# Mutational analysis of a minibinder against a Kribbella DUF2188 protein

The target is a DUF2188 domain-containing protein from Kribbella.

Target sequence: MDDVETYYDDGEWKCRWVNGREPFASGTDMSRLIAQGATVAHWYAVDHIIRDADGAIIERNSYRNAGDCSEPLLDSHRKSATPRRASA

Starting minibinder sequence: SEEEERELIAKIIAVFMDIFLDEEDYEKNKREFRNLIQRALELGIKGKLKKELKRMIKFFSKNTGVKIEDFDEDLKELIRLVLEE

Predicted complex (target, then binder):
Amino acid sequence: MDDVETYYDDGEWKCRWVNGREPFASGTDMSRLIAQGATVAHWYAVDHIIRDADGAIIERNSYRNAGDCSEPLLDSHRKSATPRRASA
Amino acid sequence: SEEEERELIAKIIAVFMDIFLDEEDYEKNKREFRNLIQRALELGIKGKLKKELKRMIKFFSKNTGVKIEDFDEDLKELIRLVLEE
Repeated sequence: MDDVETYYDDGEWKCRWVNGREPFASGTDMSRLIAQGATVAHWYAVDHIIRDADGAIIERNSYRNAGDCSEPLLDSHRKSATPRRASA
Repeated sequence: SEEEERELIAKIIAVFMDIFLDEEDYEKNKREFRNLIQRALELGIKGKLKKELKRMIKFFSKNTGVKIEDFDEDLKELIRLVLEE
């Protein structure tokens, strides 16, 4: 199963399967895209590769031993007080 | 295809997170979530989607403490549509 990467391309941060055709997420906030990539990687029990703006790998996190692991990625990556918008 | 299905599910997971992580684009992200759900139904992967959405909601509730009842009515109705089939 392919790993997930978070990378910078065309003025945005993006997530994709390493051999995927298209990114599955994009945006301007690196921390958000790291969280999204980590969640998908954790979901499928694969590695999460994080690249800097020059394409160099700066971090690699493995979730391969987890299988059905449901670790709190939102909490572990969310130290700032990002409000939940559940009631609009 | 299986690859197309996998990519679509990953997009759905990512957009679900966007709804709560990117509050400036809340309405845009809700529209995209609806569009991706409709795409999954067209692909005939409703069963897989139901399984993944249940897992996603449980994961989100455990990690944030936010319950489905706190979601707006549009989002709740879309989620019910998928889960109740």

All structures and effects described here are computed predictions, and real binding may differ.

Step 1. I13L+D18S is predicted to be strongly deleterious. In the binder's first helix, Ile13 rests against the target's Val40 and Trp43, whereas leucine reaches only Trp43. Binder Asp18 forms a salt bridge with target Arg32 and a hydrogen bond with target Gln36; serine keeps the hydrogen bond but has no charge to offer the arginine. Either loss could account for the result, and the starting sequence remains the working design.

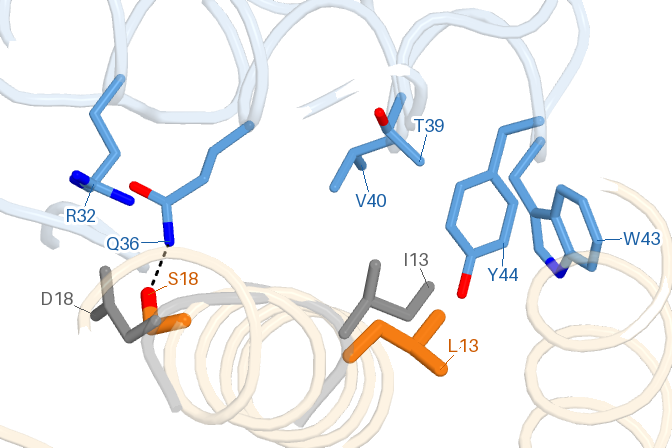
I13L+D18S near target Arg32, Gln36, Val40 and Trp43, with old side chains in gray, new ones in orange and target residues in blue. These views use one predicted model apiece and draw its polar contacts as dashes; a bond that most other predictions lack is treated as absent in the text.

Step 2. The prediction for I13T+E23R+F59M is also strongly deleterious. In the working design, Ile13 and the third-helix residue Phe59 both lie against the target's Trp43, and Phe59 also meets target Pro72. Glu23, in a binder loop, only grazes target Arg85. The variant cannot be placed reliably on the target, so its contacts are unknown. Weakening the hydrophobic cover of Trp43 from two sides is one plausible cause.

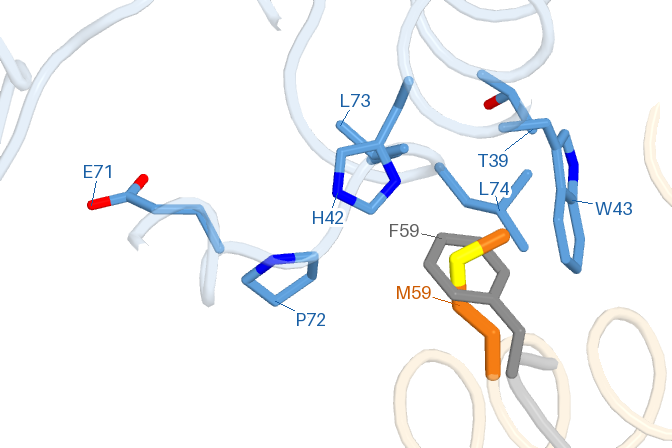
F59M and the target surface around Thr39, His42, Trp43 and Pro72.

Step 3. E3D+D18M+E23Q is predicted to be strongly deleterious. Binder positions 3 and 23 make at most marginal contact before and after mutation. Met18 lies against the target's Gln36 but reproduces neither the aspartate's hydrogen bond to it nor the salt bridge to target Arg32. The binder shifts, and its Ile13, Ala14 and Met17 lose contacts with target Val40, Gln36 and Ala35, respectively. Removal of Asp18 is the likeliest cause, although it is not tested alone.

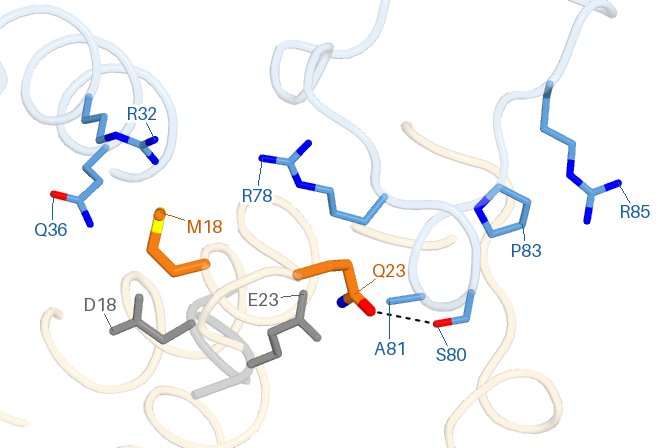
D18M+E23Q shown with target Arg32, Gln36, Ser80 and Arg85.

Step 4. A14V+L21F+M56V is predicted to be deleterious, though less so than the preceding variants. Binder Ala14 sits close enough to the target for a backbone hydrogen bond with Gln36. Valine trades that bond for contacts with target Phe24, Ala25 and Gln36. At the end of the same binder helix, Phe21 gives up the leucine's contact with target Arg32, while Val56 in the third helix still meets target Trp43. Binder Ala10 gains target Val40, but Ile13 loses it, and Met17 loses target Ala35 and Gln36. The added bulk may disturb the seating of the first helix.

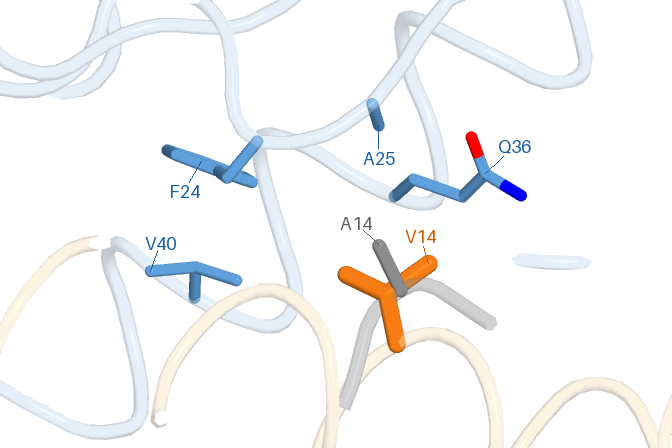
A14V beside target Phe24, Ala25, Gln36 and Val40.

Step 5. A strongly deleterious effect is predicted for A14F+E23Q+F60Y. No dependable arrangement of the complex emerges. Phenylalanine puts a large ring where binder Ala14 closely approaches the target's Gln36, and tyrosine adds a hydroxyl where binder Phe60 meets target Leu74. Crowding at position 14 would agree with step 4, but its share cannot be separated from those of the other mutations.

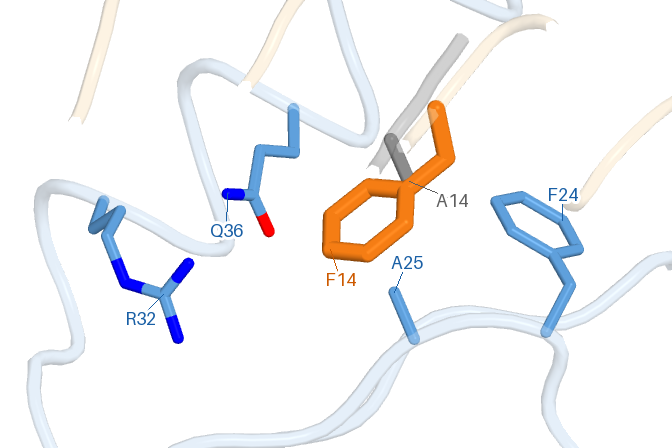
A14F among target Phe24, Ala25, Arg32 and Gln36.

Step 6. A10L+E23Y is likewise predicted to be strongly deleterious, and again the binder's position is uncertain. Its Ala10 normally nestles against Trp17 and Phe24, aromatic residues on the target's strands. Leucine suits such neighbors chemically but may be too large for the space. A contribution from the tyrosine in the binder loop cannot be excluded.

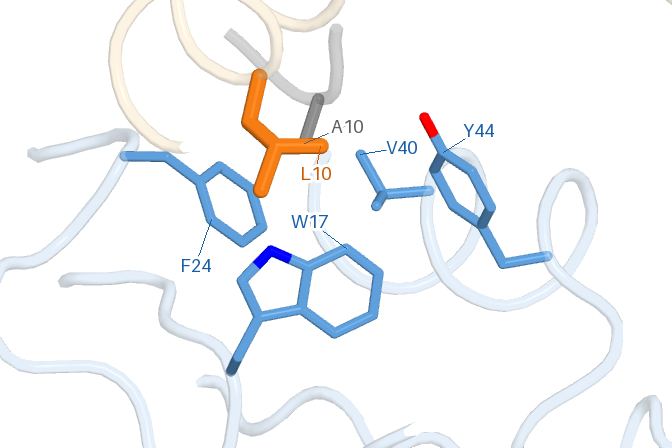
A10L facing target Trp17, Phe24, Val40 and Tyr44.

Step 7. The single mutation K11E is predicted to be strongly deleterious. Lysine and glutamate at this first-helix position both lie against the target's Phe24, and binder Glu52 even gains packing against target Trp43. The contacts therefore do not explain the result. Charge reversal may be responsible, since the nearby target loop carries the acidic Glu22.

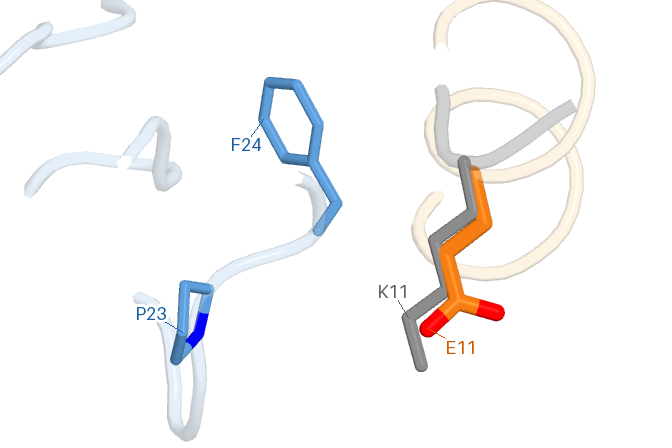
K11E next to target Pro23 and Phe24.

Step 8. A10R+D18Q+F59Y is predicted to be strongly deleterious. Binder Arg10 extends to the target's Met1, Trp17 and Tyr44 and forms a salt bridge with target Asp2. Meanwhile binder Arg6 loses its own hold on Asp2 and Trp17, so one arginine appears to displace the other. In the binder, Gln18 lacks the salt bridge to target Arg32, and Tyr59 keeps target Trp43 but not Pro72. The binder settles into a shifted position, where its new contacts seemingly fail to repay those it has lost.

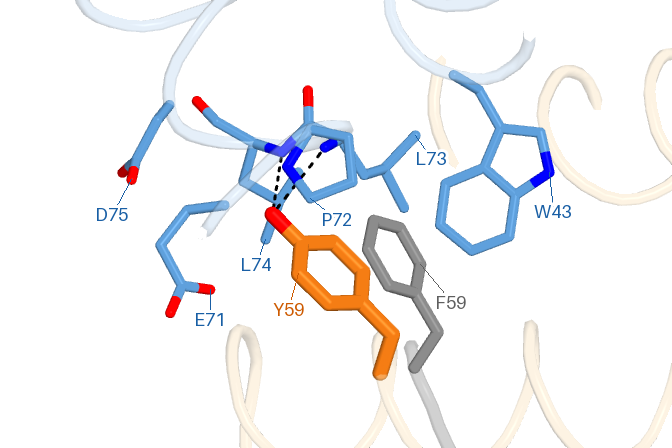
F59Y near target Trp43, Pro72 and Leu74, with the earlier binder superimposed on the new pose.

Step 9. F20I+L21M+L81R is predicted to be strongly beneficial. Binder positions 20, in the first helix, and 81, in the fourth, have no consistent target contact before or after, and Met21 lies against the target's Arg32 as leucine did. Elsewhere, binder Ala10 gains contact with target Val40, and binder Asp22 stops packing against Arg32. These small differences do not explain so large a gain, which might arise from the binder's internal packing or surface charge. All three mutations enter the working design.

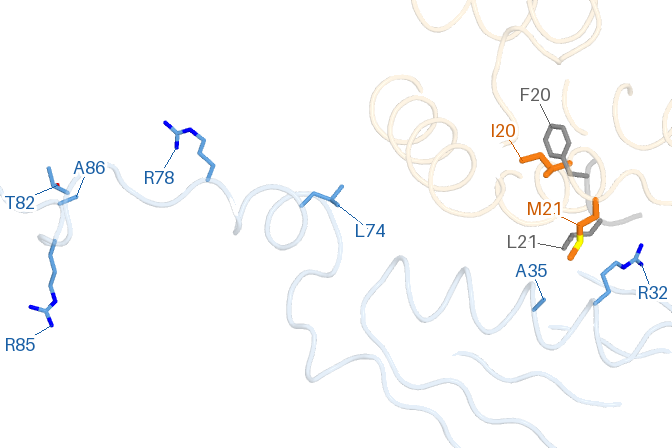
F20I+L21M shown with target Arg32, Ala35, Leu74 and Arg78.

Step 10. Against this new working design, I13V+F59M is predicted to be strongly deleterious. The shorter Val13 of the binder retains the target's Val40 but no longer reaches Trp43. Binder Met59 still touches Trp43, though without an aromatic ring. The pose shifts, and binder Arg6 loses target Tyr44. Together with step 1, this suggests that isoleucine has the length and branching needed to span Val40 and Trp43.

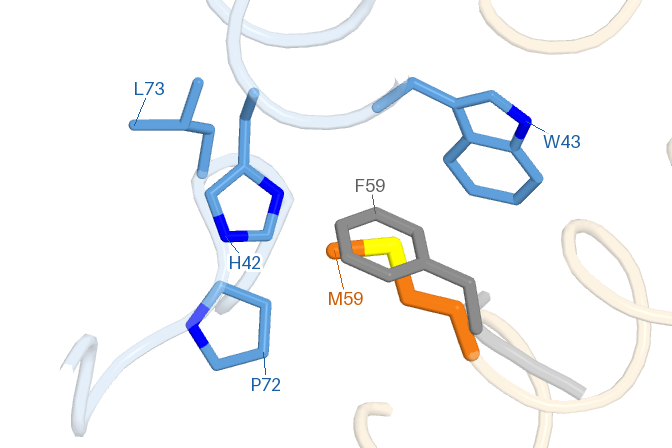
F59M beside target His42, Trp43 and Pro72, with the earlier binder overlaid on the new pose.

Step 11. F60H alone is predicted to be strongly deleterious. Phe60, in the binder's third helix, now only brushes the target's Thr39, and histidine makes no lasting contact. Nevertheless the binder moves: its Met17 gains target Leu74, while its Arg6 and Ala10 lose target Tyr44 and Val40. The hydrophobic ring may support the binder's own structure and thereby position the first helix, a role that the more polar histidine would fill poorly.

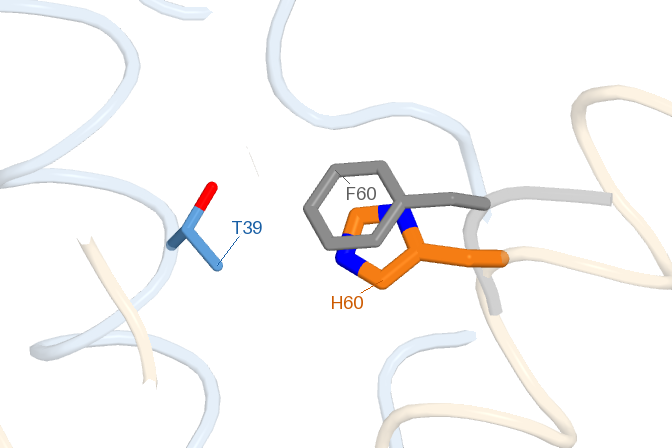
F60H near target Thr39.

Step 12. For I9Q+A14M+K58Q, the predicted effect is strongly deleterious, and the variant has no reliable placement. In the working design, Ile9 has only a glancing contact with the target's Tyr44, and Lys58 has no consistent contact. That leaves suspicion on binder position 14, close to target Gln36. Valine, phenylalanine and methionine there all accompany poorer predictions, although each comes with other mutations.

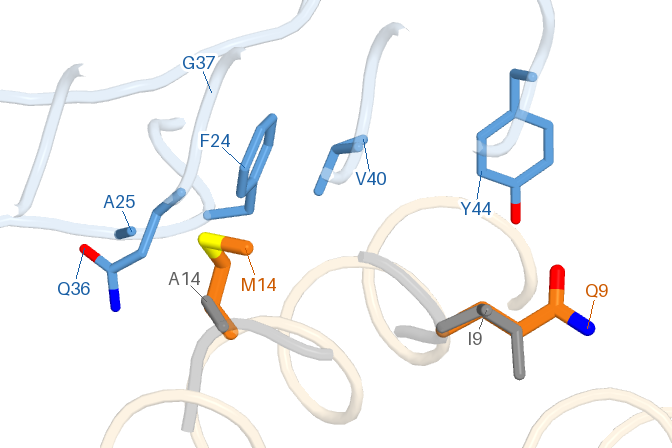
I9Q+A14M near target Phe24, Gln36, Val40 and Tyr44, with the variant superimposed on the earlier design's pose.

Step 13. M17L+E52K+R55K is predicted to be strongly deleterious. Binder Leu17 keeps the target's Gln36 and Thr39 but loses Ala35. In the binder's third helix, Lys52 meets target Tyr44 in place of the glutamate's hydrogen bond to target Trp43. Lys55 still lies along Trp43 but lacks the arginine's hydrogen bond to its backbone. Losing these polar links to the tryptophan is a reasonable explanation.

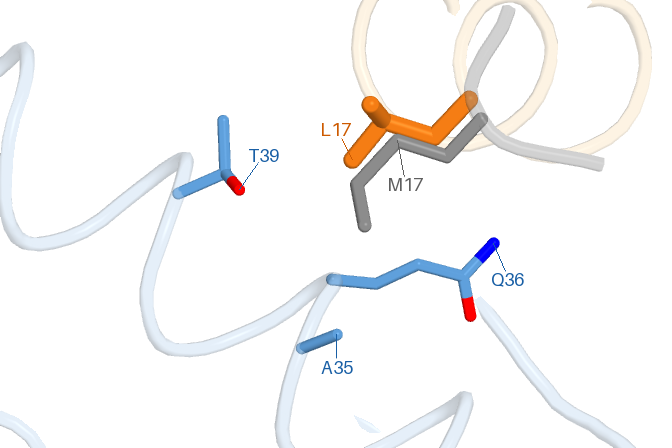
M17L against target Ala35, Gln36 and Thr39.

Step 14. A10S is predicted to be beneficial. Binder Ser10 preserves the alanine's contacts with the target's Phe24 and Val40 and now hydrogen-bonds to target Trp17. Serine adds only a hydroxyl, so it probably supplies a polar partner for the tryptophan without the crowding suspected for leucine and arginine. This mutation joins the working design.

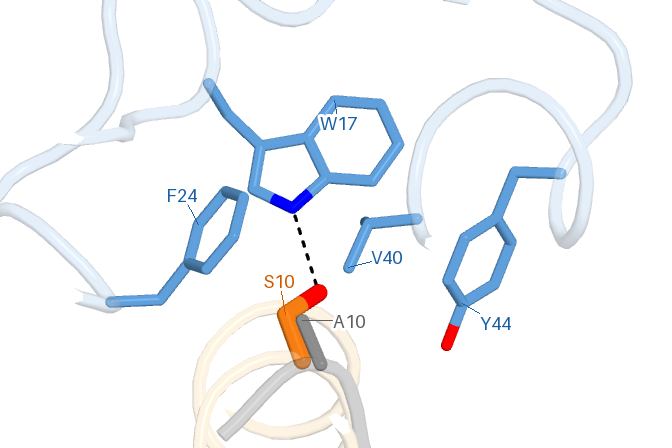
A10S among target Trp17, Phe24, Val40 and Tyr44.

Step 15. N63K is predicted to be neutral. Binder Asn63, in the third helix, touches the target's Pro72 in the starting design but has no persistent contact in the working design, and neither does lysine. The position appears to contribute little, and asparagine is retained.

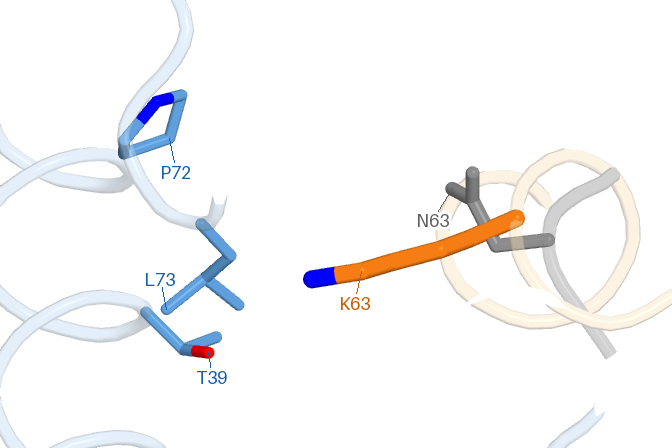
N63K near target Thr39, Pro72 and Leu73.

Step 16. S10T+M56F is predicted to be strongly deleterious. Binder Thr10 keeps the hydrogen bond to the target's Trp17 and adds packing against that ring. Binder Phe56, however, meets target Thr39 instead of Trp43. Binder Ile13 loses both target Val40 and Trp43, and binder Arg6 loses target Tyr44. New contacts, including a salt bridge from binder Glu4 to target Arg21, apparently do not compensate. Either enlarged side chain could be prying Ile13 away.

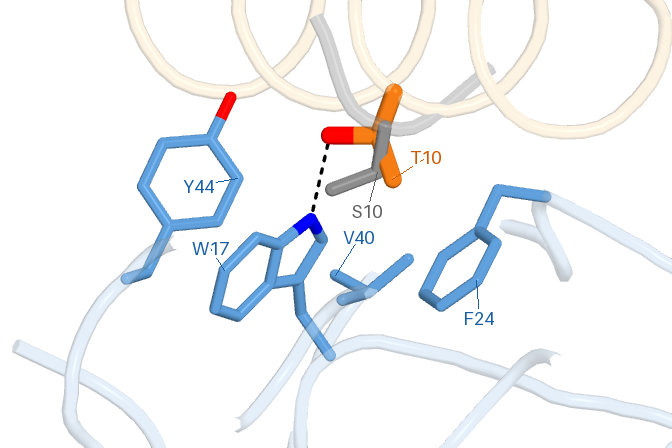
S10T facing target Trp17, Phe24, Val40 and Tyr44.

Step 17. M17Q+E52N is predicted to be beneficial. Binder Gln17 gives up the methionine's contact with the target's Ala35, stays against Gln36 and forms a hydrogen bond with Thr39. Its amide plausibly suits these polar neighbors better than methionine or leucine does. Binder Asn52 preserves the hydrogen bond to target Trp43 that lysine lost. In the binder loop, Glu23 and Glu24 gain salt bridges to target Arg78 and Arg32, respectively. The two mutations cannot be credited separately, and both are kept.

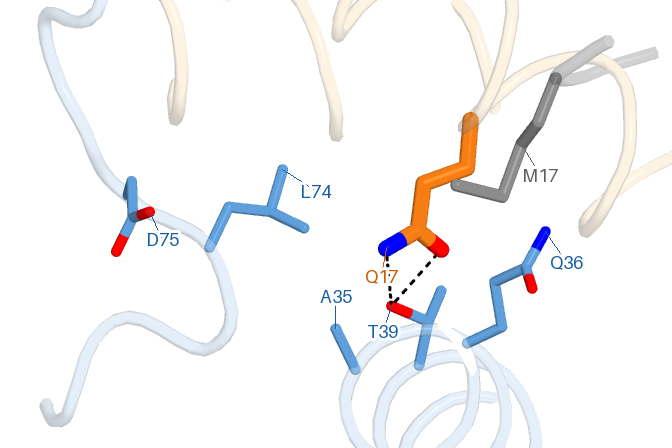
M17Q beside target Ala35, Gln36, Thr39 and Leu74.

The best design overall carries A10S+M17Q+F20I+L21M+E52N+L81R. It is predicted to be a large improvement on the starting design, and its interface is modelled with confidence.

Final sequence: SEEEERELISKIIAVFQDIIMDEEDYEKNKREFRNLIQRALELGIKGKLKKNLKRMIKFFSKNTGVKIEDFDEDLKELIRRVLEE

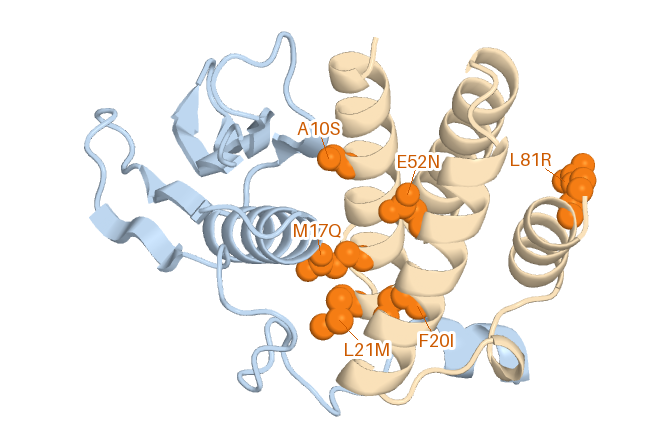
The final complex, with the target in pale blue, the binder in pale orange and side chains that differ from the start as orange spheres.

The predictions favor a binder whose first helix lies closely across the target's Trp17, Phe24 and the helix running from Arg32 to Tyr44. Target Val40 and Trp43 call for hydrophobic cover: Ile13 spans both, and Met56 and Phe59 flank the tryptophan. Hydrogen bonds to Trp43 come from binder Arg55 and from asparagine or glutamate at position 52. Small residues are favored where the helix approaches most closely, with serine at binder position 10 bonding to target Trp17 and alanine at 14 beside target Gln36. Glutamine at binder position 17 appears to suit target Thr39.

Around this center, the models favor complementary charges. Binder Arg6 and Lys11 pair with target Asp2 and Glu22, while binder Asp18 and the acidic loop face target Arg32 and Arg78. The predictions argue most directly against reversing the charge of binder Lys11 or putting histidine in place of Phe60. On the less certain evidence of combined mutations, they also disfavor bulky residues at binder positions 10 and 14, replacement of Ile13 or Asp18, and loss of the contacts surrounding the target's Trp43.